The target is a C2 domain-containing protein from the BOP clade.

Target sequence: MGSRYEVEVTVSSARDLKNVNWRNGDLKPYAVLWVDDGAKCSTRVDLDNADNPNWDDKLTLPLPPSSRLDDALLYLDVVHANAAEGVKPLVGSARLPLRDVLDDAGCSEFKSKYIVRLMFPRTLPSTTYGGRHDDSY

Starting nanobody, numbered sequentially rather than by an antibody scheme: QVQLQESGGGLVQAGGSLRLSCAASGSTSNIIFMGWYRQAPGKQRELVAVINDEHPSYADSVKGRFTISRDNAKNTVYLQMDSLRPEDTAVYYCNAEPPAARTKKYWGQGTQVTVSS

The predicted pose of the binder on its target:
């Protein structure tokens, strides 16, 4: 057995996010992505565009060794980076069949109460299995 | 449990520089969201800069003047503050947490930065 695999994807933008921070000002959203039970990766926090963030961040998501491309799920959470005491609120969640994202040559959008745009998804063989993130979820 | 220890605050003249440090200890393995917030008297605590995973973000008021960085070997995040202005005067708080929503936030005790004109 040689290489493990990674999913590389650009998390481009979202639109029409619910402002869960309405009492305190503009939304400051970021996205968290992972495959199945794999390590989580995150975009920057968008501090400028409120409910319609533009991240344009390329993430490299490890594909867990037990995962298969045919039935793996890509998970996506949008989180508000609040300054207040308490916890960061969840803005929205999605799960997508990874195959559907990969099959959409160049652009994939999750559409529900809001739209998230993913660009250029692909699998790559890892030269090393990606850096160790905390595996306790 | 994560503990955060801030250092580097103080008094500086406008146009000067300071470097804040925040060392994290304890159960740090899933702490990839780290940053700096500040609170001036009578104001709400506001985000200044955060480095989430490897991606920095900055409030408009500090872009081009402040730089956040981290040293993963030391579990330490830094805020380099250049071209300081009197309006940057505040208590600066280090923050660390997992990236996921609804997880525990960790805060330092704060370090005073005072910029005199």
């Amino acid at each position: 057995m040689g290489s493990r695999y990674e999913v590389e994807v650009t998390v481009s933008s979202a639109r029409d996010l619910k402002n869960v921070n309405w009492r305190n000002g503009d939304l400051k959203p970021y996205a968290v992505l992972w495959v199945d039970d794999g390590a989580k990766c995150s975009t920057r926090v968008d501090l400028d565009n409120a409910d319609n963030p533009n991240w344009d961040d390329k993430l490299t998501l490890p594909l867990p060794p037990s995962s298969r491309l045919d039935d793996a799920l890509l998970y996506l959470d949008v989180v508000h980076a609040n300054a207040a005491e308490g916890v960061k609120p969840l803005v929205g969640s999605a799960r997508l069949p990874l195959r559907d994202v990969l099959d959409d040559a160049g652009c994939s959008e999750f559409k529900s109460k809001y739209i998230v745009r993913l660009m250029f998804p692909r699998t790559l063989p890892s030269t090393t299995y990606g850096g160790r993130h905390d595996d306790s979820y | 449990q994560v503990q955060l220890q801030e250092s580097g605050g103080g008094l500086v003249q406008a146009g000067g520089s300071l470097r804040l440090s925040c060392a994290a200890s304890g159960s740090t393995s899933n702490i990839i969201f780290m940053g700096w917030y500040r609170q001036a008297p009578g104001k709400q605590r506001e985000l200044v800069a955060v480095i989430n995973d490897e991606h920095p973000s900055y409030a408009d008021s500090v872009k081009g003047r402040f730089t956040i960085s981290r040293d993963n070997a030391k579990n330490t995040v830094y805020l380099q503050m250049d071209s300081l202005r009197p309006e940057d005067t505040a208590v600066y708080y280090c923050n660390a947490e997992p990236p996921a929503a609804r997880t525990k936030k960790y805060w330092g005790q704060g370090t005073q930065v005072t910029v005199s004109s």

All structures and outcomes here were computed, and none has been confirmed by experiment.

The first mutant, with Ser29→Arg and Phe33→Val in CDR1, ranked about the same as the starting nanobody, which remained the parent. Position 29 made no lasting contact with either side chain. Phe33 had lain against the target's Tyr30, Val45 and Ala81, while the smaller valine reached only Tyr30. The pose shifted, and new contacts elsewhere may have offset the loss.

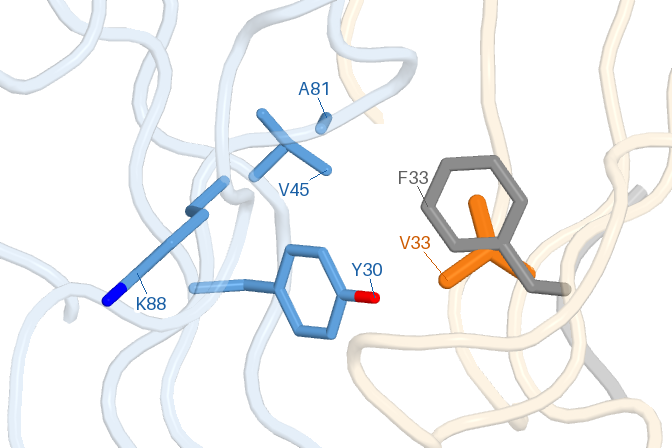
Phe33→Val near target Tyr30, Val45, Ala81 and Lys88, with the old side chain gray, the new one orange and target residues blue. Only one of the repeated predictions is pictured each time, with dashes for its possible hydrogen bonds; the text counts only contacts that most of the models share.

Ser29→Gly with Asn30→Asp left predicted binding essentially unchanged, and the parent was kept. Neither CDR1 position held a steady contact before or after, which probably explains why removing a side chain and adding a charge mattered so little.

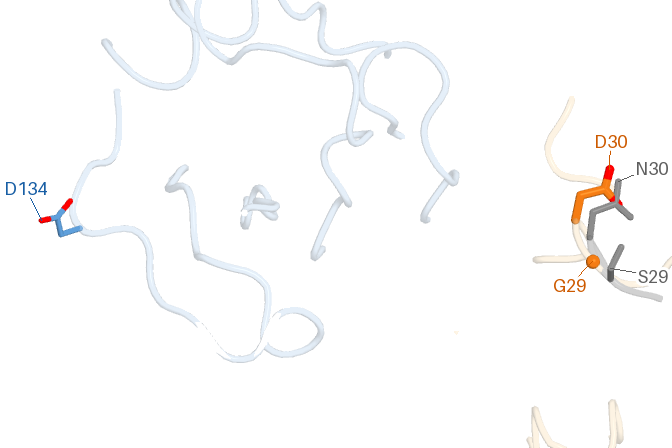
Ser29→Gly and Asn30→Asp, with target Asp134.

Lys105→Gln in CDR3 gave a better predicted binder, which became the parent. The lysine had hydrogen-bonded to target Asn82 and rested against Gly86 and Val87. Glutamine instead bonded to the target backbone at Ala84 and Gly86, and also to Lys88. A neutral amide can both donate and accept hydrogen bonds, so it may suit this loop better than a positive charge close to the target's own lysine.

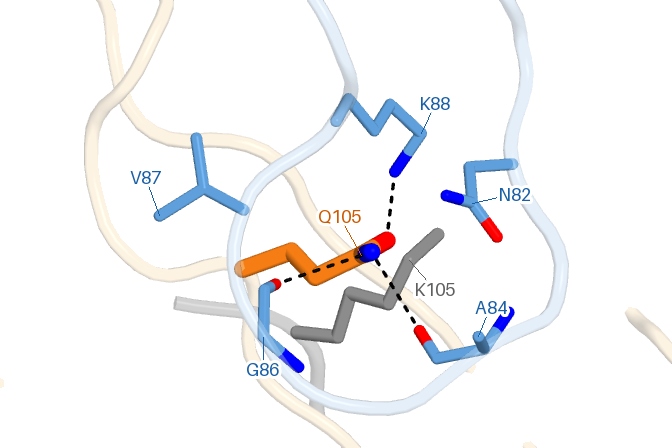
Lys105→Gln beside target Asn82, Ala84, Gly86, Val87 and Lys88.

With Asp53→Tyr in CDR2 and Ala101→Val in CDR3, computed binding went down sharply, and both were discarded. Asp53 had hydrogen-bonded to the backbone of target Ser42, while Ala101 only grazed target Lys40 and Asp77. The mutant could not be placed reliably on the target, so there were no new contacts to show which mutation was responsible.

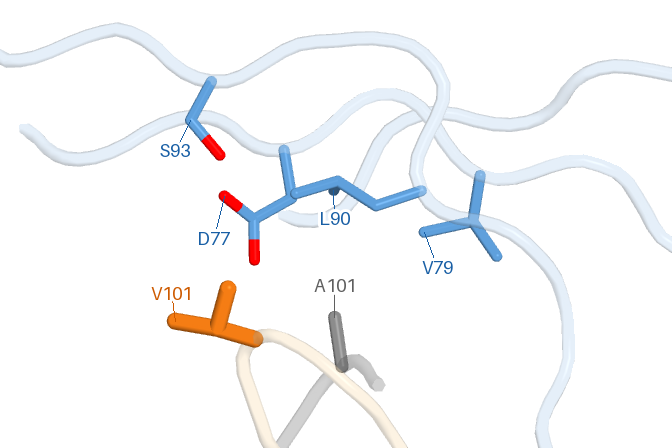
Ala101→Val near target Asp77, Val79, Leu90 and Ser93.

Glu97→Leu in CDR3 ranked far worse and was rejected. The glutamate had formed a hydrogen bond with target Tyr30, which a leucine side chain cannot do. That loss may have contributed, but the mutant's position on the target was too uncertain to tell.

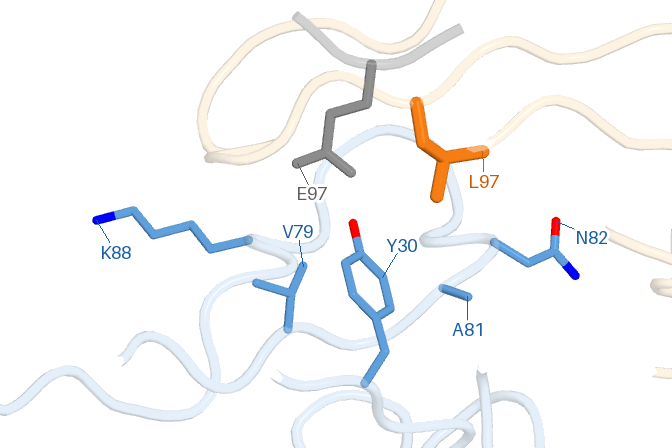
Glu97→Leu near target Tyr30, Val79, Ala81, Asn82 and Lys88.

Ala100→Asn with Ala101→Val made the modelled interaction stronger, and this mutant became the parent. Position 100 only brushed target Lys40 either way. Val101 packed against target Asp77 and Val79, where alanine had made little contact. A branched hydrophobic side chain plausibly fills this space better, although the two mutations were not separated. Valine's presence here also cast suspicion on Tyr53 in the earlier pair.

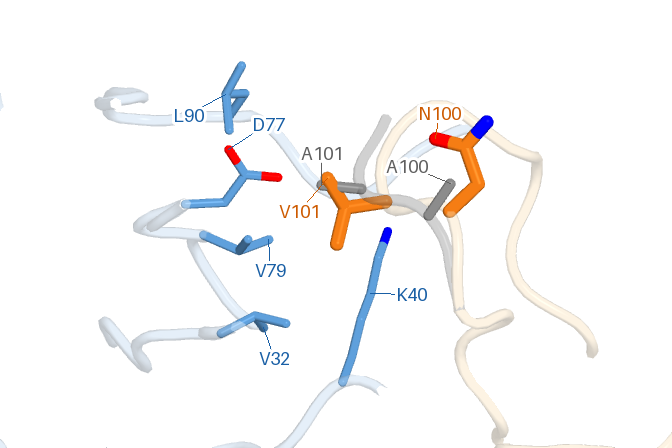
Ala100→Asn and Ala101→Val beside target Val32, Lys40, Asp77, Val79 and Leu90.

Asp53→Tyr with Ala59→Pro produced a much poorer predicted binder, which was set aside. Tyrosine gave up the aspartate's bond to the target's Ser42 backbone and merely skimmed Lys40, Cys41 and Ser42. Neighbouring binder Asn52 also lost its bond to Ser42. Position 59 stayed in faint contact with target Leu47, so the clearer disturbance lay around the tyrosine.

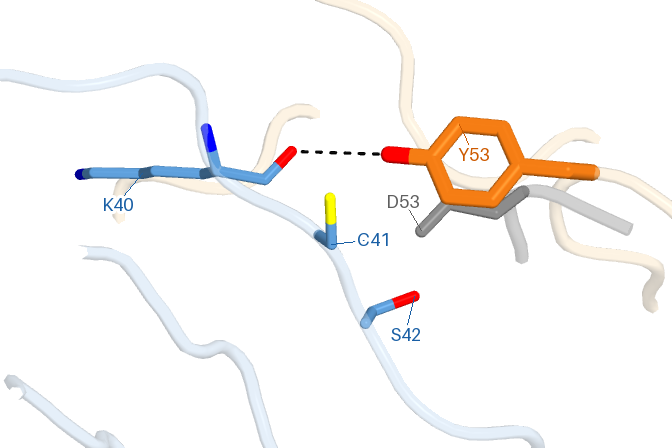
Asp53→Tyr near target Lys40, Cys41 and Ser42.

For Asp53→Tyr with Lys104→Pro, predicted binding was far weaker, and the parent stayed. Tyr53 found no stable contact to replace the bond to target Ser42. Pro104 kept the lysine's contact with target Gly86 and added Val87, but binder Phe33 came away from target Ala81 and Lys88. Either the bulky ring or proline's constraint on the CDR3 backbone could have been costly.

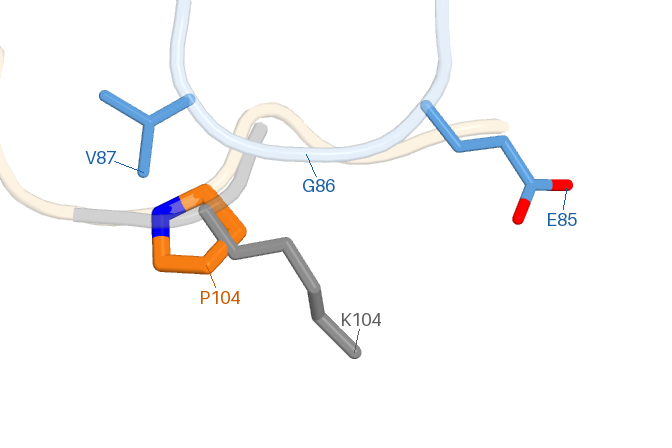
Lys104→Pro beside target Glu85, Gly86 and Val87.

Glu97→Leu, made on the parent carrying Asn100 and Val101, ranked far worse and was dropped. Here the glutamate had rested against target Lys88, a positive neighbour that should suit an acid better than a hydrocarbon. The mutant again had no dependable pose to inspect.

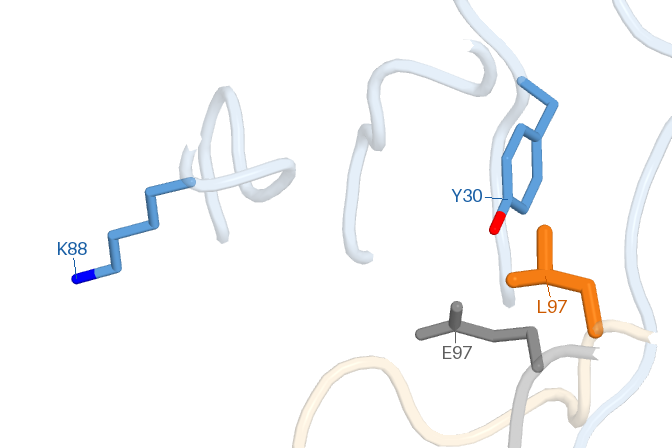
Glu97→Leu near target Tyr30 and Lys88.

When Glu54→Arg in CDR2 accompanied Glu97→Leu, computed binding went up, and both were carried forward. Glu54 had made no consistent contact, whereas arginine formed a salt bridge with target Asp57 and a hydrogen bond to the Ser42 backbone. The pose shifted: position 97 left target Lys88 to pack on Tyr30, and binder Ile32 and Phe33 gained contacts with target Cys41, Ser42 and Arg44. Since leucine alone had fared so badly on the same parent, arginine probably anchored an arrangement in which leucine could fit.

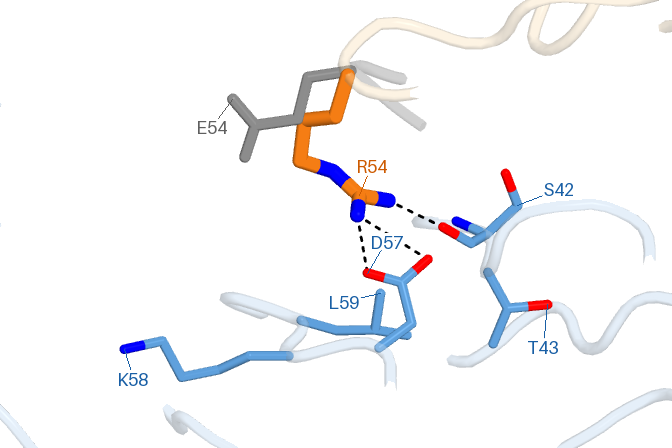
Glu54→Arg beside target Ser42, Thr43, Asp57, Lys58 and Leu59.

His55→Asp in CDR2 weakened the modelled interaction and was not kept. Histidine had hydrogen-bonded to both Arg44 and Asp57 of the target. Aspartate gained a salt bridge with Arg44 but placed its negative charge near Asp57. Between oppositely charged neighbours, a side chain that can bond to both seems preferable to one that attracts one and repels the other.

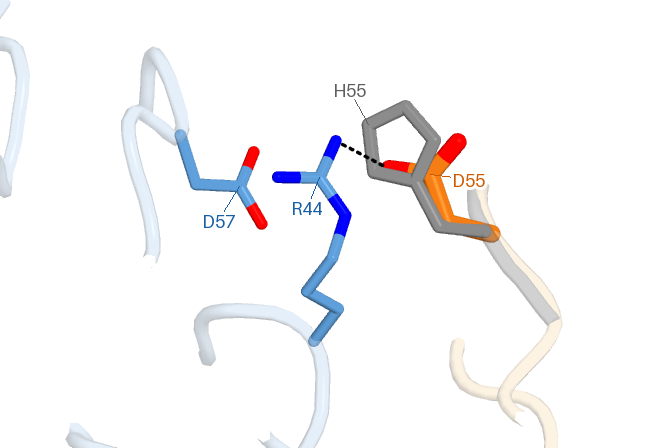
His55→Asp beside target Arg44 and Asp57.

Asp53→Tyr with Arg102→Gly ranked far below the parent and was discarded. Neither original residue had a steady contact in this pose. Tyrosine only grazed target Lys40 and Cys41, and glycine only Pro89, while binder Ile32 lost target Cys41 and binder Asn52 lost its bond to Ser42. The cost may therefore have come from unsettling nearby residues.

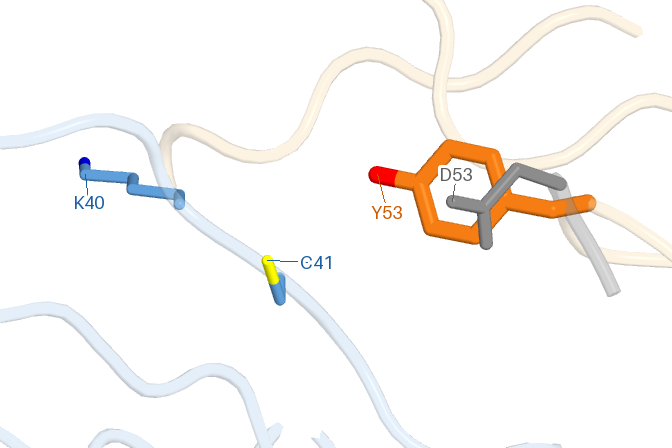
Asp53→Tyr near target Lys40 and Cys41.

Asp53→Tyr with Ala59→Pro, now on the Arg54 parent, gave much weaker predicted binding and was rejected. Asp53 had no regular partner, Ala59 scarcely reached target Leu47, and the mutant could not be positioned with confidence. Lost direct contacts do not explain this result. Tyrosine may suit the CDR2 loop poorly, although it was never tested alone.

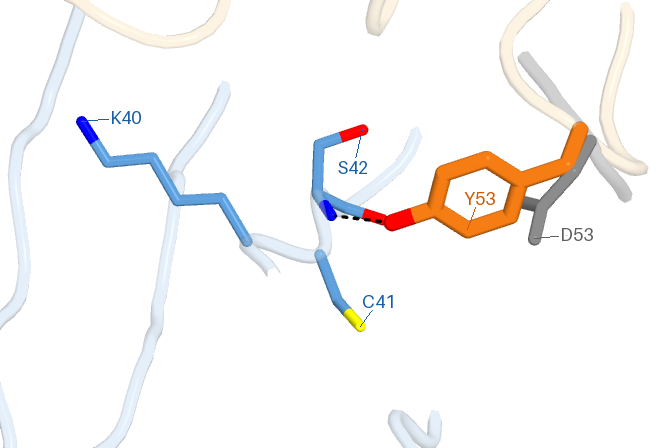
Asp53→Tyr near target Lys40, Cys41 and Ser42.

Arg54→Ala with Ser57→Val sent computed binding steeply down, so the parent stood. Alanine lost the arginine's links to target Asp57 and Ser42. Valine lay against target Arg44 and Leu47 but lacked the hydrogen bond that serine had made to the Val45 backbone. Binder His55 also let go of target Asp57. Together the mutations removed much of CDR2's polar network, the likely cause of the drop.

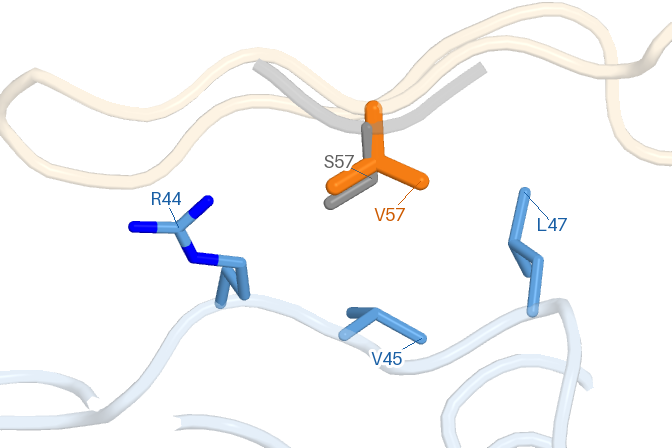
Ser57→Val beside target Arg44, Val45 and Leu47.

Val50→Ile with Gln105→Asn was neither a better nor a poorer predicted binder, and was not adopted. Isoleucine packed on target Val45 as valine had, and asparagine preserved the glutamine's bond to the target's Asn82 backbone. Both positions apparently tolerated a small change in size when the chemistry was conserved.

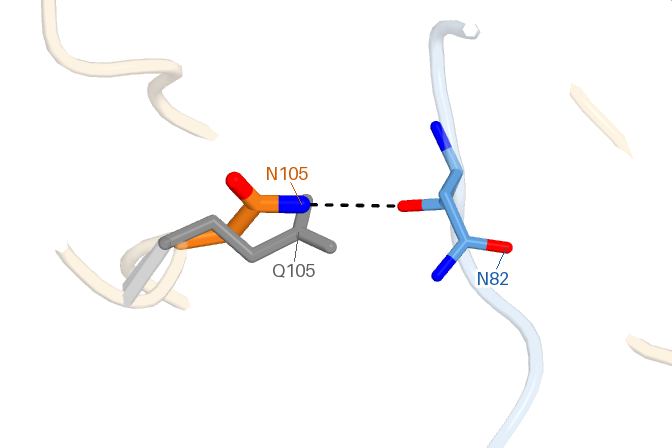
Gln105→Asn beside target Asn82.

Asn30→Ser ranked worse, and the asparagine was retained. Neither side chain touched the target consistently, so direct contacts offer no explanation. Binder Ile32 exchanged target Cys41 for Val32, which may indicate a small rearrangement of CDR1.

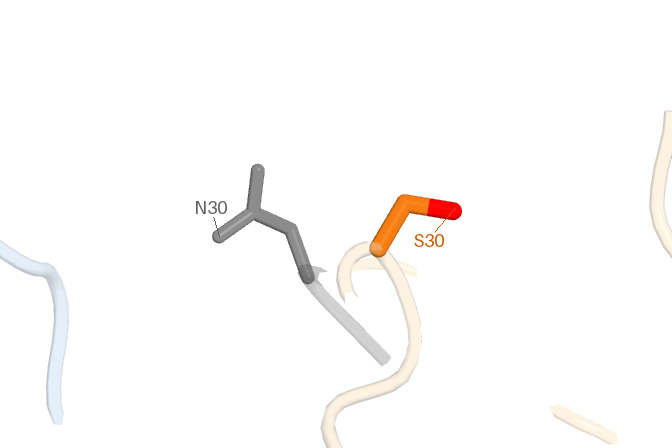
Asn30→Ser, with no target residue close enough to draw.

Pro99→Asp with Val101→Tyr made the modelled interaction much weaker, and neither was kept. Proline had packed against target Lys40, while aspartate bonded to it through its own backbone. Valine had touched target Val79, Pro89 and Leu90. Tyrosine lost Pro89 but added Val32 and a hydrogen bond to Asp77. Meanwhile binder Ile32 lost target Cys41 and Ser42. A larger ring or a looser CDR3 may have disturbed the fit despite the added bonds.

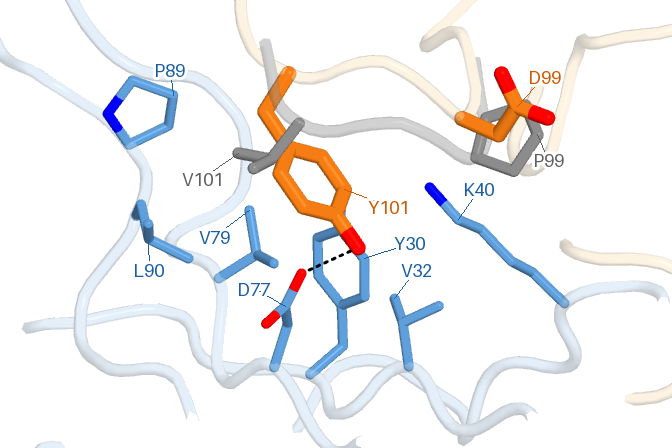
Pro99→Asp and Val101→Tyr among target Tyr30, Val32, Lys40, Asp77, Val79, Pro89 and Leu90.

Asn52→Pro with Arg54→Lys gave a poorer predicted binder and was dropped. Asn52 had hydrogen-bonded to target Ser42 and Thr43, whereas proline, which has no hydrogen-bond donor, only packed against Tyr30, Arg44 and Val45. Lysine kept the positive charge but neither of the arginine's contacts. Arginine's longer reach and multiple donors may matter here, though the proline could also have displaced the loop.

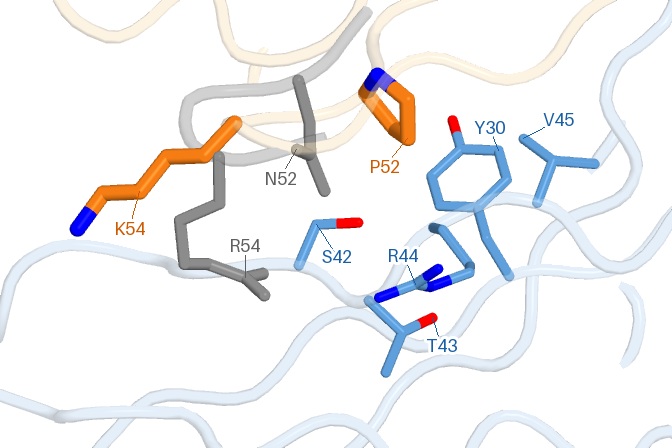
Asn52→Pro and Arg54→Lys, with the old binder laid onto the new pose, beside target Tyr30, Ser42, Thr43, Arg44 and Val45.

The best design overall carried Glu54→Arg, Glu97→Leu, Ala100→Asn, Ala101→Val and Lys105→Gln. It ranked far better than the starting nanobody, and its interface was predicted with confidence.

Final sequence: QVQLQESGGGLVQAGGSLRLSCAASGSTSNIIFMGWYRQAPGKQRELVAVINDRHPSYADSVKGRFTISRDNAKNTVYLQMDSLRPEDTAVYYCNALPPNVRTKQYWGQGTQVTVSS

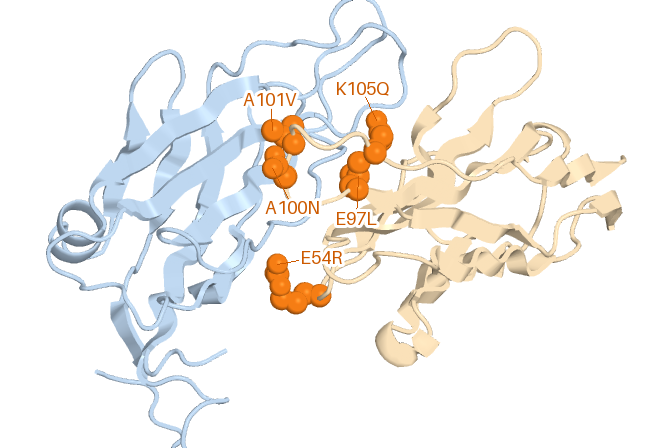
The whole final complex, with the target pale blue, the binder pale orange and the side chains that differ from the start as orange spheres.

For this target, the predictions favor a polar CDR2 facing the stretch from Ser42 to Val45 and the nearby Asp57. Binder Asn52 and Ser57 supply hydrogen bonds to the target backbone, Arg54 reaches both Ser42 and Asp57, and His55 links Arg44 with Asp57. Hydrophobic packing surrounds this network: binder Ile32 on target Cys41 and Ser42, Phe33 on Tyr30 and Val45, and valine or isoleucine at 50 on Val45.

In CDR3, the predictions favor proline at 99 against target Lys40, a compact hydrophobic residue at 101 against Val79, Pro89 and Leu90, and a neutral amide at 105 beside Asn82. Leucine at 97 suited target Tyr30 only in the company of Arg54. The predictions argue against an acid at 55 and against stripping hydrogen-bonding groups from CDR2. They also discourage tyrosine at 53, and Tyr101 together with Asp99, although those mutations were seen only in pairs.